# Reading an antibody interface on a DUF4298 protein

The surface this antibody Fv covers is mostly helical, with aromatic and aliphatic side chains lying beside an acidic patch where a loop meets a helix. It belongs to the target, a DUF4298 domain-containing protein from Pasteurellaceae.

Target sequence: MLSKARLEQITKMEDILNETNDFLAEAEAFLEKWQAFLPKMETLERYYFDGDWREDYAAYEQGEIPPDLPCGVLGEDPVFNASVMQRELAVQWLKLISRILDNNK

Starting antibody: VH: EVQLVQSGAEVKKPGASVKVSCKASGYTFTDLPIHWVRQAPGQGLEWIGGILLPHDIIKYRQKFQGRVTMTADTSTSTVYMELSSLRSEDTAVYYCARLSHFRLPGYFTQAIGVWGQGTLVTVSS VL: DVQVTQSPSSLSASVGDRVTITCRSSQSAKDYYGYNQLSWYLHKPGKAPQLLIYEASNRVSGVPDRFSGSGSGTDFTLTISSLQPEDFATYYCMQRRDTRATFGQGTKVEIK

Folding the sequences together gives this model.
């Protein structure tokens, strides 16, 4: 029979492993969601930086957009801010990935 | 870290023009709007105009329309503000400034968070 | 153009006093998503303005918790709960709508 101290340590490690498994399942699910979302983000960015946004913005300024149409996307900032936020999150992910992969092997 | 460094003080006569430069460093120059703000002696802060570079969108306060021109040189990360037909009332410290992003739950918001050191422009006869 | 009016234009106060400054805009400060594009600045002679509060009520990192902002839409308040010697300055609210911005006329806080 192992000592009480060793059995308590085993229990603690089992609890941490259960937490780890739950966390990794959530992380995997979110990774899949982000990968699936990328085409939408790319579409939005293309519209703003390389597409018809500039013409639609001009139409908005000239009062050519129906007043009851939601058009927050024609604000100067919202798509730009989303693009910046994704880049900043990507940098944070790169730092985290580097830390996870850096071991003393 | 972002820094904005402005050109030096200028002394001008009424009717002349002045061109103030603002050089950005430590961040991608073309990604954020640049604003120009002035403070005349004994007066408050006054917004002059701003520029959003990816789309060449430039807005001026109505009072300056026709006298102010803002331009940018992306190769040197520098924005310029030129004010023409100078009057004694245009004596002021001129600041360039840019937006900073601030994280809130679920989005970024922004406010002017980075300022240049200021450029004194004196208009006297 | 949006018009932004601060009250009072100046005030005299002592260290330790509670100070309240109001800001009123001719148009709502809410953006398309309901966020208030209203910020507060501190300005001392010879120095660039310093951002204190963004989106009506959020302190910039490093700003002391004696500074608080409140309000929504067209009416906003900056409160300094216990004035310190370094707080004697001119305070501005600023409303931004995309690239366009408008400062209030300023409130000078002076030593009594």
């Amino acid at each position: 029979m192992l000592s009480k101290a060793r059995l308590e340590q085993i229990t603690k490690m089992e609890d941490i492993l259960n937490e780890t498994n739950d966390f990794l399942a959530e992380a995997e699910a979110f990774l899949e969601k982000w990968q699936a979302f990328l085409p939408k983000m790319e579409t939005l960015e293309r519209y703003y930086f390389d597409g018809d946004w500039r013409e639609d913005y001009a139409a908005y300024e000239q009062g050519e957009i129906p007043p009851d149409l939601p058009c927050g996307v024609l604000g100067e900032d919202p798509v730009f801010n989303a693009s910046v936020m994704q880049r900043e999150l990507a940098v944070q992910w790169l730092k985290l990935i580097s830390r996870i992969l850096d071991n003393n092997k | 870290e972002v820094q904005l460094v402005q050109s030096g003080a200028e002394v001008k006569k009424p009717g002349a023009s002045v061109k103030v430069s603002c050089k950005a460093s430590g961040y991608t120059f073309t990604d954020l709007p640049i604003h120009w703000v002035r403070q005349a002696p004994g007066q408050g802060l006054e917004w002059i105009g701003g520029i959003l570079l990816p789309h060449d969108i430039i807005k001026y306060r109505q009072k300056f329309q026709g006298r102010v021109t803002m331009t940018a040189d992306t190769s040197t990360s520098t924005v310029y503000m030129e004010l023409s037909s100078l009057r004694s009332e245009d004596t002021a410290v001129y600041y360039c400034a840019r937006l900073s992003h601030f994280r809130l739950p679920g989005y970024f918001t922004q406010a002017i968070g980075v300022w240049g050191q200021g450029t004194l422009v004196t208009v006297s006869s | 153009d949006v018009q932004v009016t601060q009250s009072p234009s100046s005030l005299s106060a002592s260290v330790g006093d509670r100070v309240t400054i109001t800001c009123r805009s001719s148009q709502s400060a809410k953006d398309y998503y309901g966020y208030n594009q209203l910020s507060w600045y501190l300005h001392k002679p010879g120095k660039a303005p310093q951002l204190l509060i963004y989106e009506a009520s959020n302190r910039v990192s490093g700003v002391p918790d004696r500074f608080s902002g409140s309000g929504s839409g067209t009416d906003f308040t900056l409160t300094i709960s216990s004035l310190q010697p370094e707080d004697f300055a001119t305070y501005y609210c600023m409303q931004r709508r995309d690239t366009r911005a408008t400062f209030g006329q300023g409130t000078k806080v002076e030593i009594k």

Antibody residues carry H: for the heavy chain or L: for the light chain, while target residues have no prefix. Numbering is sequential along each chain. All structures and binding effects here come from evaluating computed models, not from measurement. Each variant is built on and compared with the template, meaning the best design so far.

## 1. L:D98L

What happens when leucine replaces a CDR-L3 aspartate? The variant underperforms in silico and is set aside.

L:D98 sits near the like charges of E76 and D77, but it also rests against E76 and hydrogen-bonds to its backbone. The variant cannot be placed reliably, so it is only an inference that losing this bond outweighs any relief from repulsion.

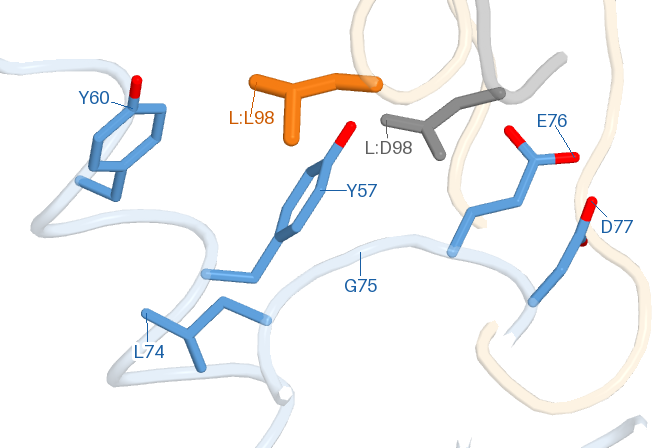
L:D98L near G75, E76 and D77, with the old side chain in gray, the new one in orange and target residues in blue. Dashes in these pictures mark polar contacts in a single prediction; only those that persist from model to model count as bonds in the text.

## 2. H:L52Y

How does tyrosine fare in place of this CDR-H2 leucine? It brings a large predicted loss, and the template stands.

The leucine lies against E76. No dependable arrangement emerges for the tyrosine, whose rigid ring may be hard to accommodate here.

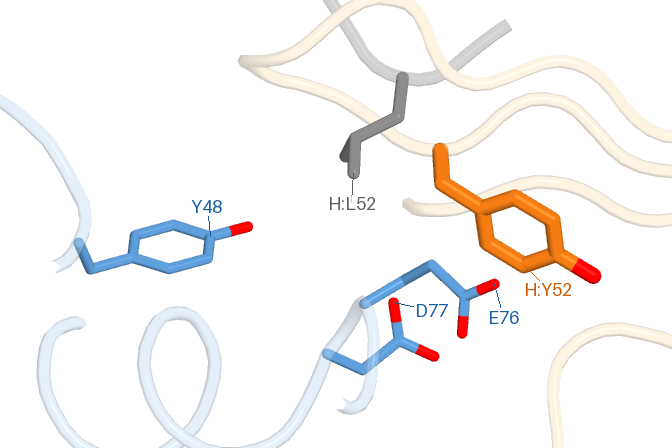
H:L52Y beside Y48, E76 and D77.

## 3. H:L52R and H:F108Y

What if the same leucine becomes arginine while a CDR-H3 phenylalanine becomes tyrosine? The pair yields a predicted gain, and both mutations enter the template.

H:R52 keeps the contact with E76 and adds salt bridges to E76 and D77. H:Y108 still covers N81, V84, M85 and E88, and its backbone now hydrogen-bonds to N81. Elsewhere, H:I57 reaches E76 and H:Q110 loses touch with D77. Charge pairing is a plausible explanation, although this variant cannot separate the mutations.

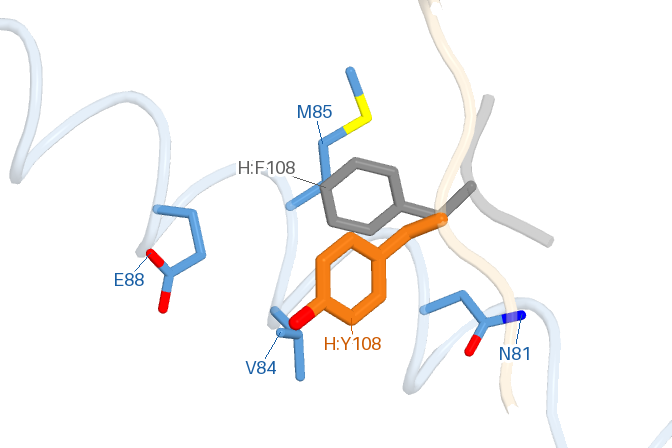
H:F108Y with N81, V84, M85 and E88.

## 4. L:Y32N

What does exchanging a CDR-L1 tyrosine for asparagine do? It is predicted to destabilize the complex, so tyrosine stays.

In the template, the ring lies over P70 and G72. Asparagine finds no lasting contact, and neighboring L:Y33 loses G72 as well. A broad ring probably suits this proline and glycine surface better than a short amide does.

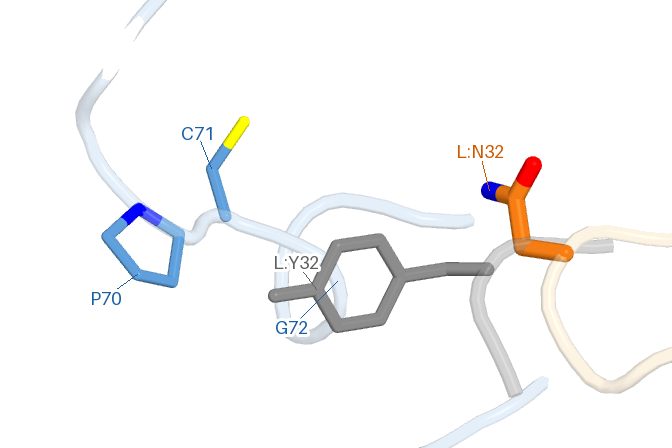
L:Y32N next to P70, C71 and G72.

## 5. H:I57Q

How does glutamine compare with isoleucine at this CDR-H2 position? It underperforms by a wide margin in silico and is dropped.

H:I57 nestles among W53, R54, Y57 and E76. The variant's placement is uncertain, but a polar amide is likely a poor substitute for a branched hydrocarbon against those aromatic rings.

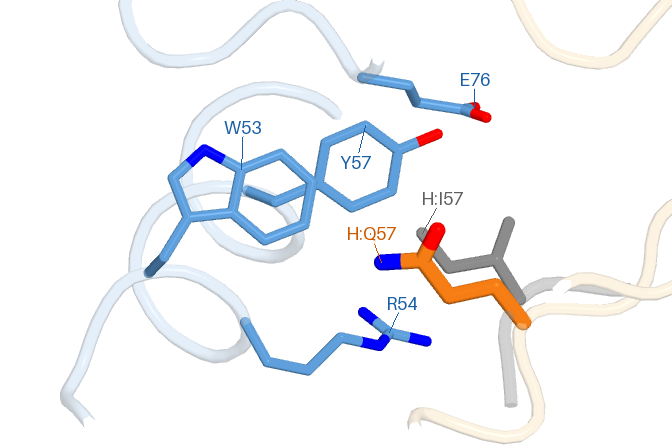
H:I57Q near W53, R54, Y57 and E76, with the variant laid onto the template's pose.

## 6. H:H55M and H:I57Y

What comes of putting methionine and tyrosine into CDR-H2 together? The predicted loss is large, and neither is kept.

H:H55 touches Y48, W53 and R54, hydrogen-bonds to the backbone of Y48, and bonds through its own backbone to R54. Since H:I57 shares W53 and R54, both mutations alter the same patch. Without a trustworthy model of the variant, the loss cannot be assigned to either one.

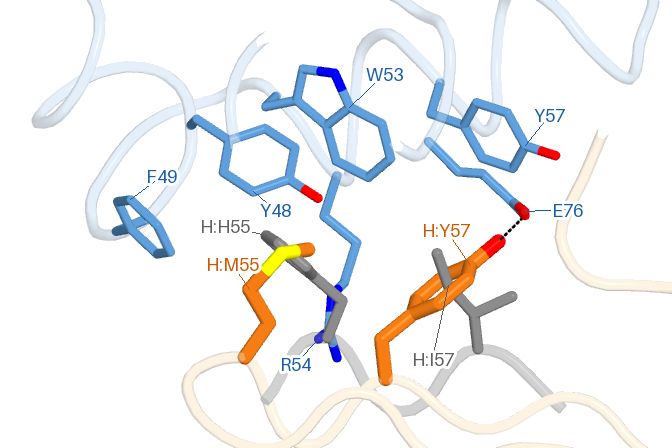
H:H55M and H:I57Y among Y48, W53, R54 and Y57.

## 7. H:G106I

Does it matter if a CDR-H3 glycine becomes isoleucine? The prediction is essentially unchanged, and the template keeps glycine.

Either residue only grazes M85. The added hydrophobic bulk apparently finds little target surface to bury.

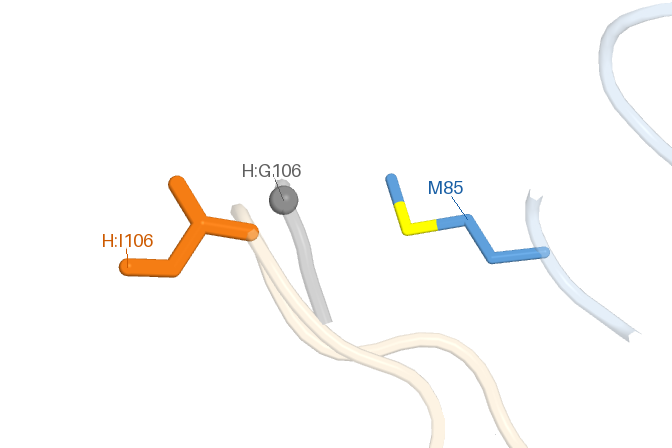
H:G106I near M85.

## 8. H:I57M and L:Y33I

How does methionine in CDR-H2 combine with isoleucine in CDR-L1? Together they underperform in silico, leaving the template as it is.

The mutations replace the isoleucine that meets W53, R54, Y57 and E76 and the ring that covers G72 and P78. Both new residues are hydrophobic, so shape may be the issue, but their contacts are unresolved and either could be responsible.

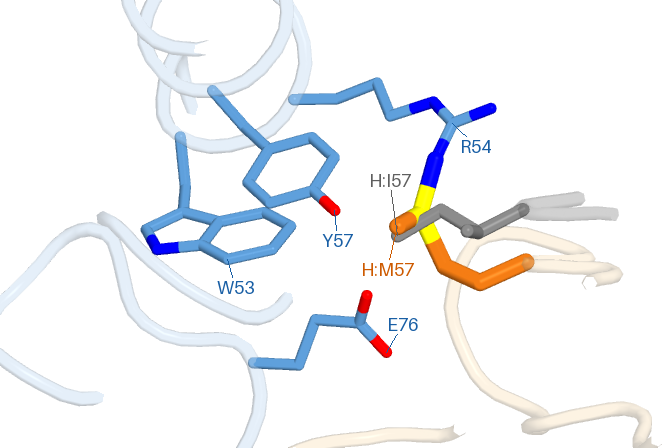
H:I57M with W53, R54, Y57 and E76.

## 9. H:I57N

And asparagine alone at H:57? It is predicted to destabilize the complex severely, and isoleucine remains.

Asparagine is near isoleucine in size but much more polar. Although the models give no reliable geometry, the result fits a need for nonpolar packing beside W53 and Y57.

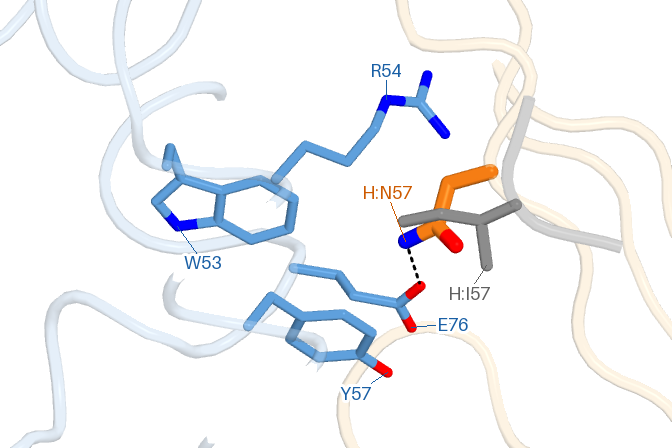
H:I57N beside W53, R54, Y57 and E76.

## 10. H:R52N

What follows when the arginine at H:52 becomes asparagine? A large predicted loss follows, so arginine is retained.

A short, neutral side chain cannot reproduce the salt bridges to E76 and D77. Where it sits is unclear, but losing both reach and charge could explain the outcome.

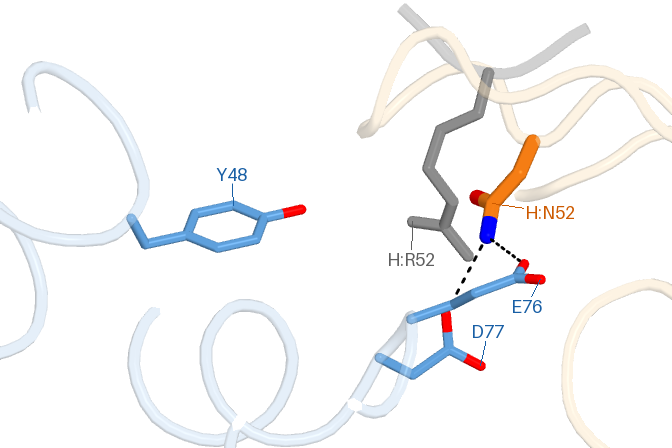
H:R52N near Y48, E76 and D77.

## 11. L:R96S

How does the complex respond to serine in place of a CDR-L3 arginine? The mutation is predicted to destabilize it and is not carried forward.

The salt bridge to D77 disappears, serine makes no consistent contact, and the antibody shifts. H:D31 now pairs with R87 and H:P54 meets Y48 and F49, while H:L32 leaves F80, H:I57 leaves R54 and H:H101 leaves V84. The arginine may therefore help set the whole antibody's orientation.

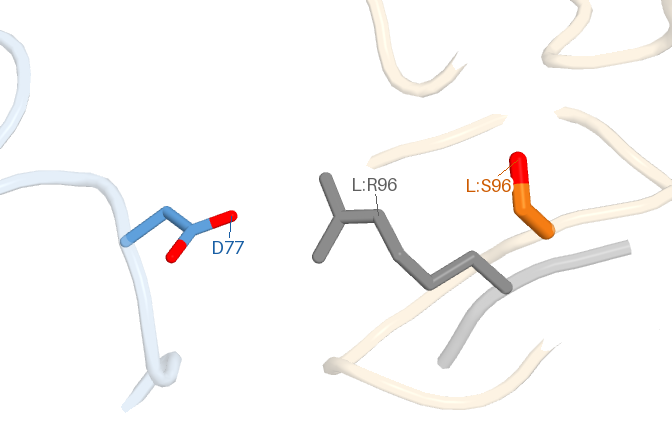
L:R96S with D77.

## 12. H:H101L

What is the effect of trading a CDR-H3 histidine for leucine? This variant outperforms the template in silico and takes its place.

Where the template's histidine touches only V84, leucine meets both F80 and V84. H:Q110 also regains contact with D77. A nonpolar side chain seems a better match for this hydrophobic face of the helix.

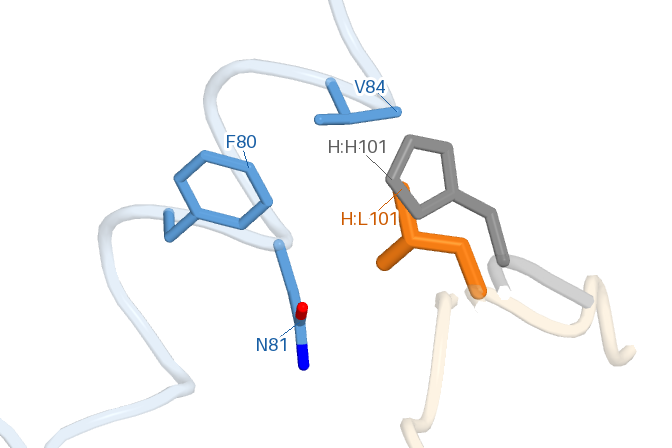
H:H101L against F80, N81 and V84.

## 13. H:D31M and H:I57Q

What happens when methionine in CDR-H1 accompanies glutamine at H:57? The combination shows a large predicted loss and is discarded.

H:M31 contacts V84 instead of F80, and H:Q57 keeps E76 but loses W53, R54 and Y57. Although H:Q110 gains packing against N81, H:L101 parts from F80, H:R103 from M85 and H:Y108 from V84. Glutamine alone was very costly in variant 5, making it the likely main cause, while methionine's own effect is unknown.

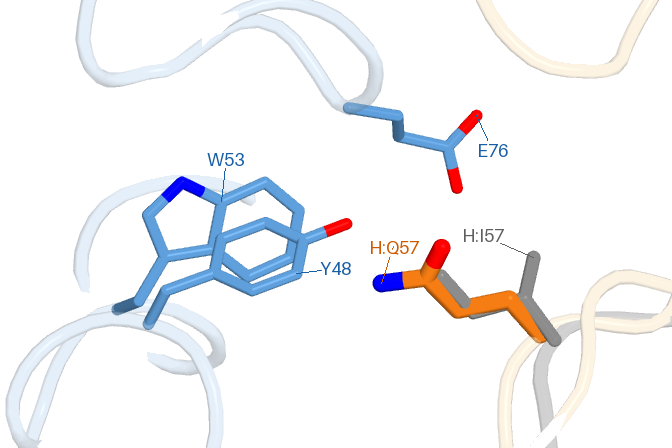
H:I57Q near Y48, W53 and E76, with the template antibody laid onto the new pose.

## 14. H:Y108F

What if H:108 returns to phenylalanine? The designs come out about level in silico, and tyrosine stays.

Phenylalanine preserves the backbone hydrogen bond to N81 and the packing along N81, V84, M85 and E88, while H:R103 gains a salt bridge to E88. The hydroxyl appears dispensable, which points to H:L52R as the likelier source of the gain in variant 3.

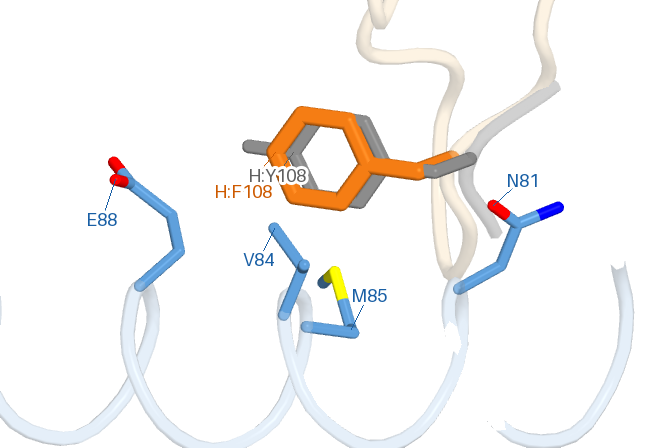
H:Y108F alongside N81, V84, M85 and E88.

## 15. H:D31W

How does tryptophan do in place of the aspartate at H:31? There is no clear predicted change, so the template keeps aspartate.

Tryptophan holds the contact with F80 and extends to Y48 and F49. The contacts do not explain why this wider coverage brings no benefit.

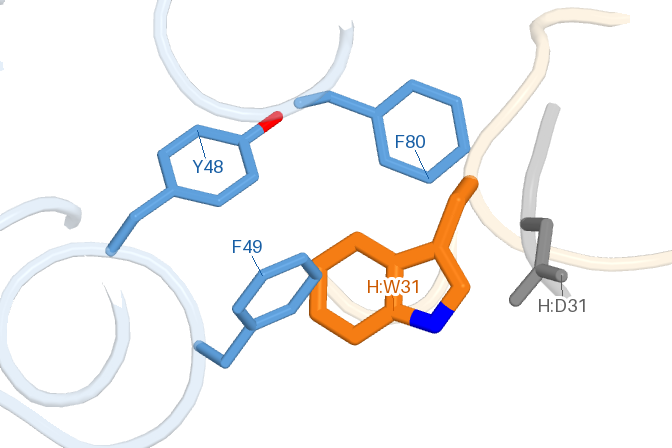
H:D31W with Y48, F49 and F80.

## 16. H:Y107R

What results from replacing the CDR-H3 tyrosine at H:107 with arginine? The mutation is predicted to stabilize the complex and joins the template.

Both side chains merely brush M85, so direct contacts do not account for the gain. Longer-range attraction to the acidic target is one possibility.

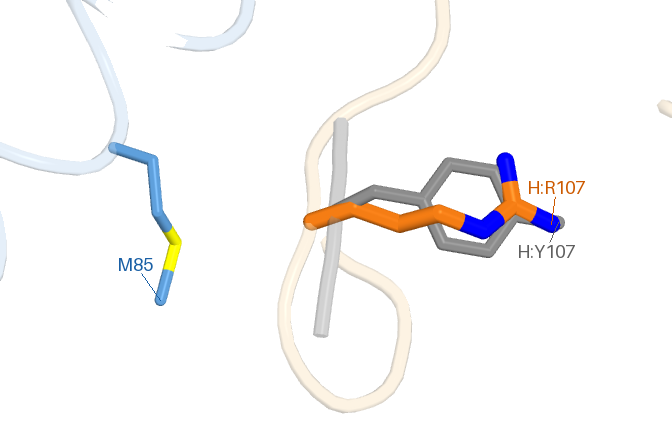
H:Y107R near M85.

## What the predictions favor

The best design carries H:L52R, H:H101L, H:Y107R and H:F108Y. It far outperforms the starting antibody in silico, and its interface is modelled with confidence.

Final antibody: VH: EVQLVQSGAEVKKPGASVKVSCKASGYTFTDLPIHWVRQAPGQGLEWIGGIRLPHDIIKYRQKFQGRVTMTADTSTSTVYMELSSLRSEDTAVYYCARLSLFRLPGRYTQAIGVWGQGTLVTVSS VL: DVQVTQSPSSLSASVGDRVTITCRSSQSAKDYYGYNQLSWYLHKPGKAPQLLIYEASNRVSGVPDRFSGSGSGTDFTLTISSLQPEDFATYYCMQRRDTRATFGQGTKVEIK

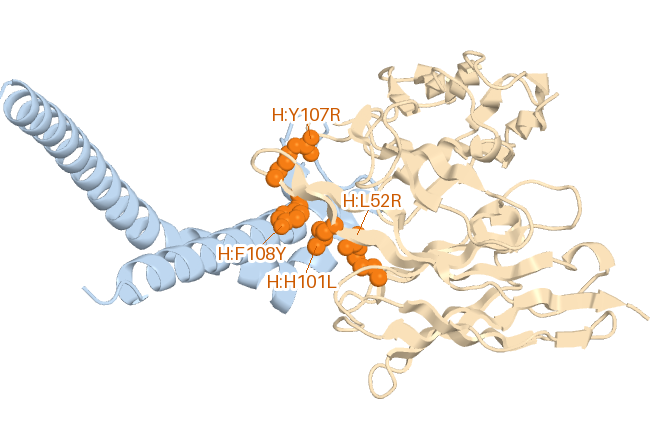
The whole final complex, with the target in pale blue, the antibody in pale orange and side chains that differ from the start as orange spheres.

At the acidic E76 and D77 patch, the predictions favor long, positive side chains, with arginine at both H:52 and L:96. Tyrosine or asparagine at H:52 and serine at L:96 are disfavored. Charge alone is an incomplete guide, since the hydrogen-bonding aspartate at L:98 is preferred to leucine.

Around that patch, the models favor well-fitted packing: isoleucine at H:57 against W53 and Y57, leucine at H:101 against F80 and V84, tyrosine at L:32 over P70 and G72, and either tyrosine or phenylalanine at H:108. H:H55 and L:Y33 provide both packing and hydrogen bonds in the final model, though neither is varied alone.

At the margins, extra bulk at H:31 or H:106 makes little predicted difference, while arginine is preferred to tyrosine at H:107. The clearest thing to avoid is replacing H:I57, especially with a polar amide, as every variant that changes it underperforms in silico.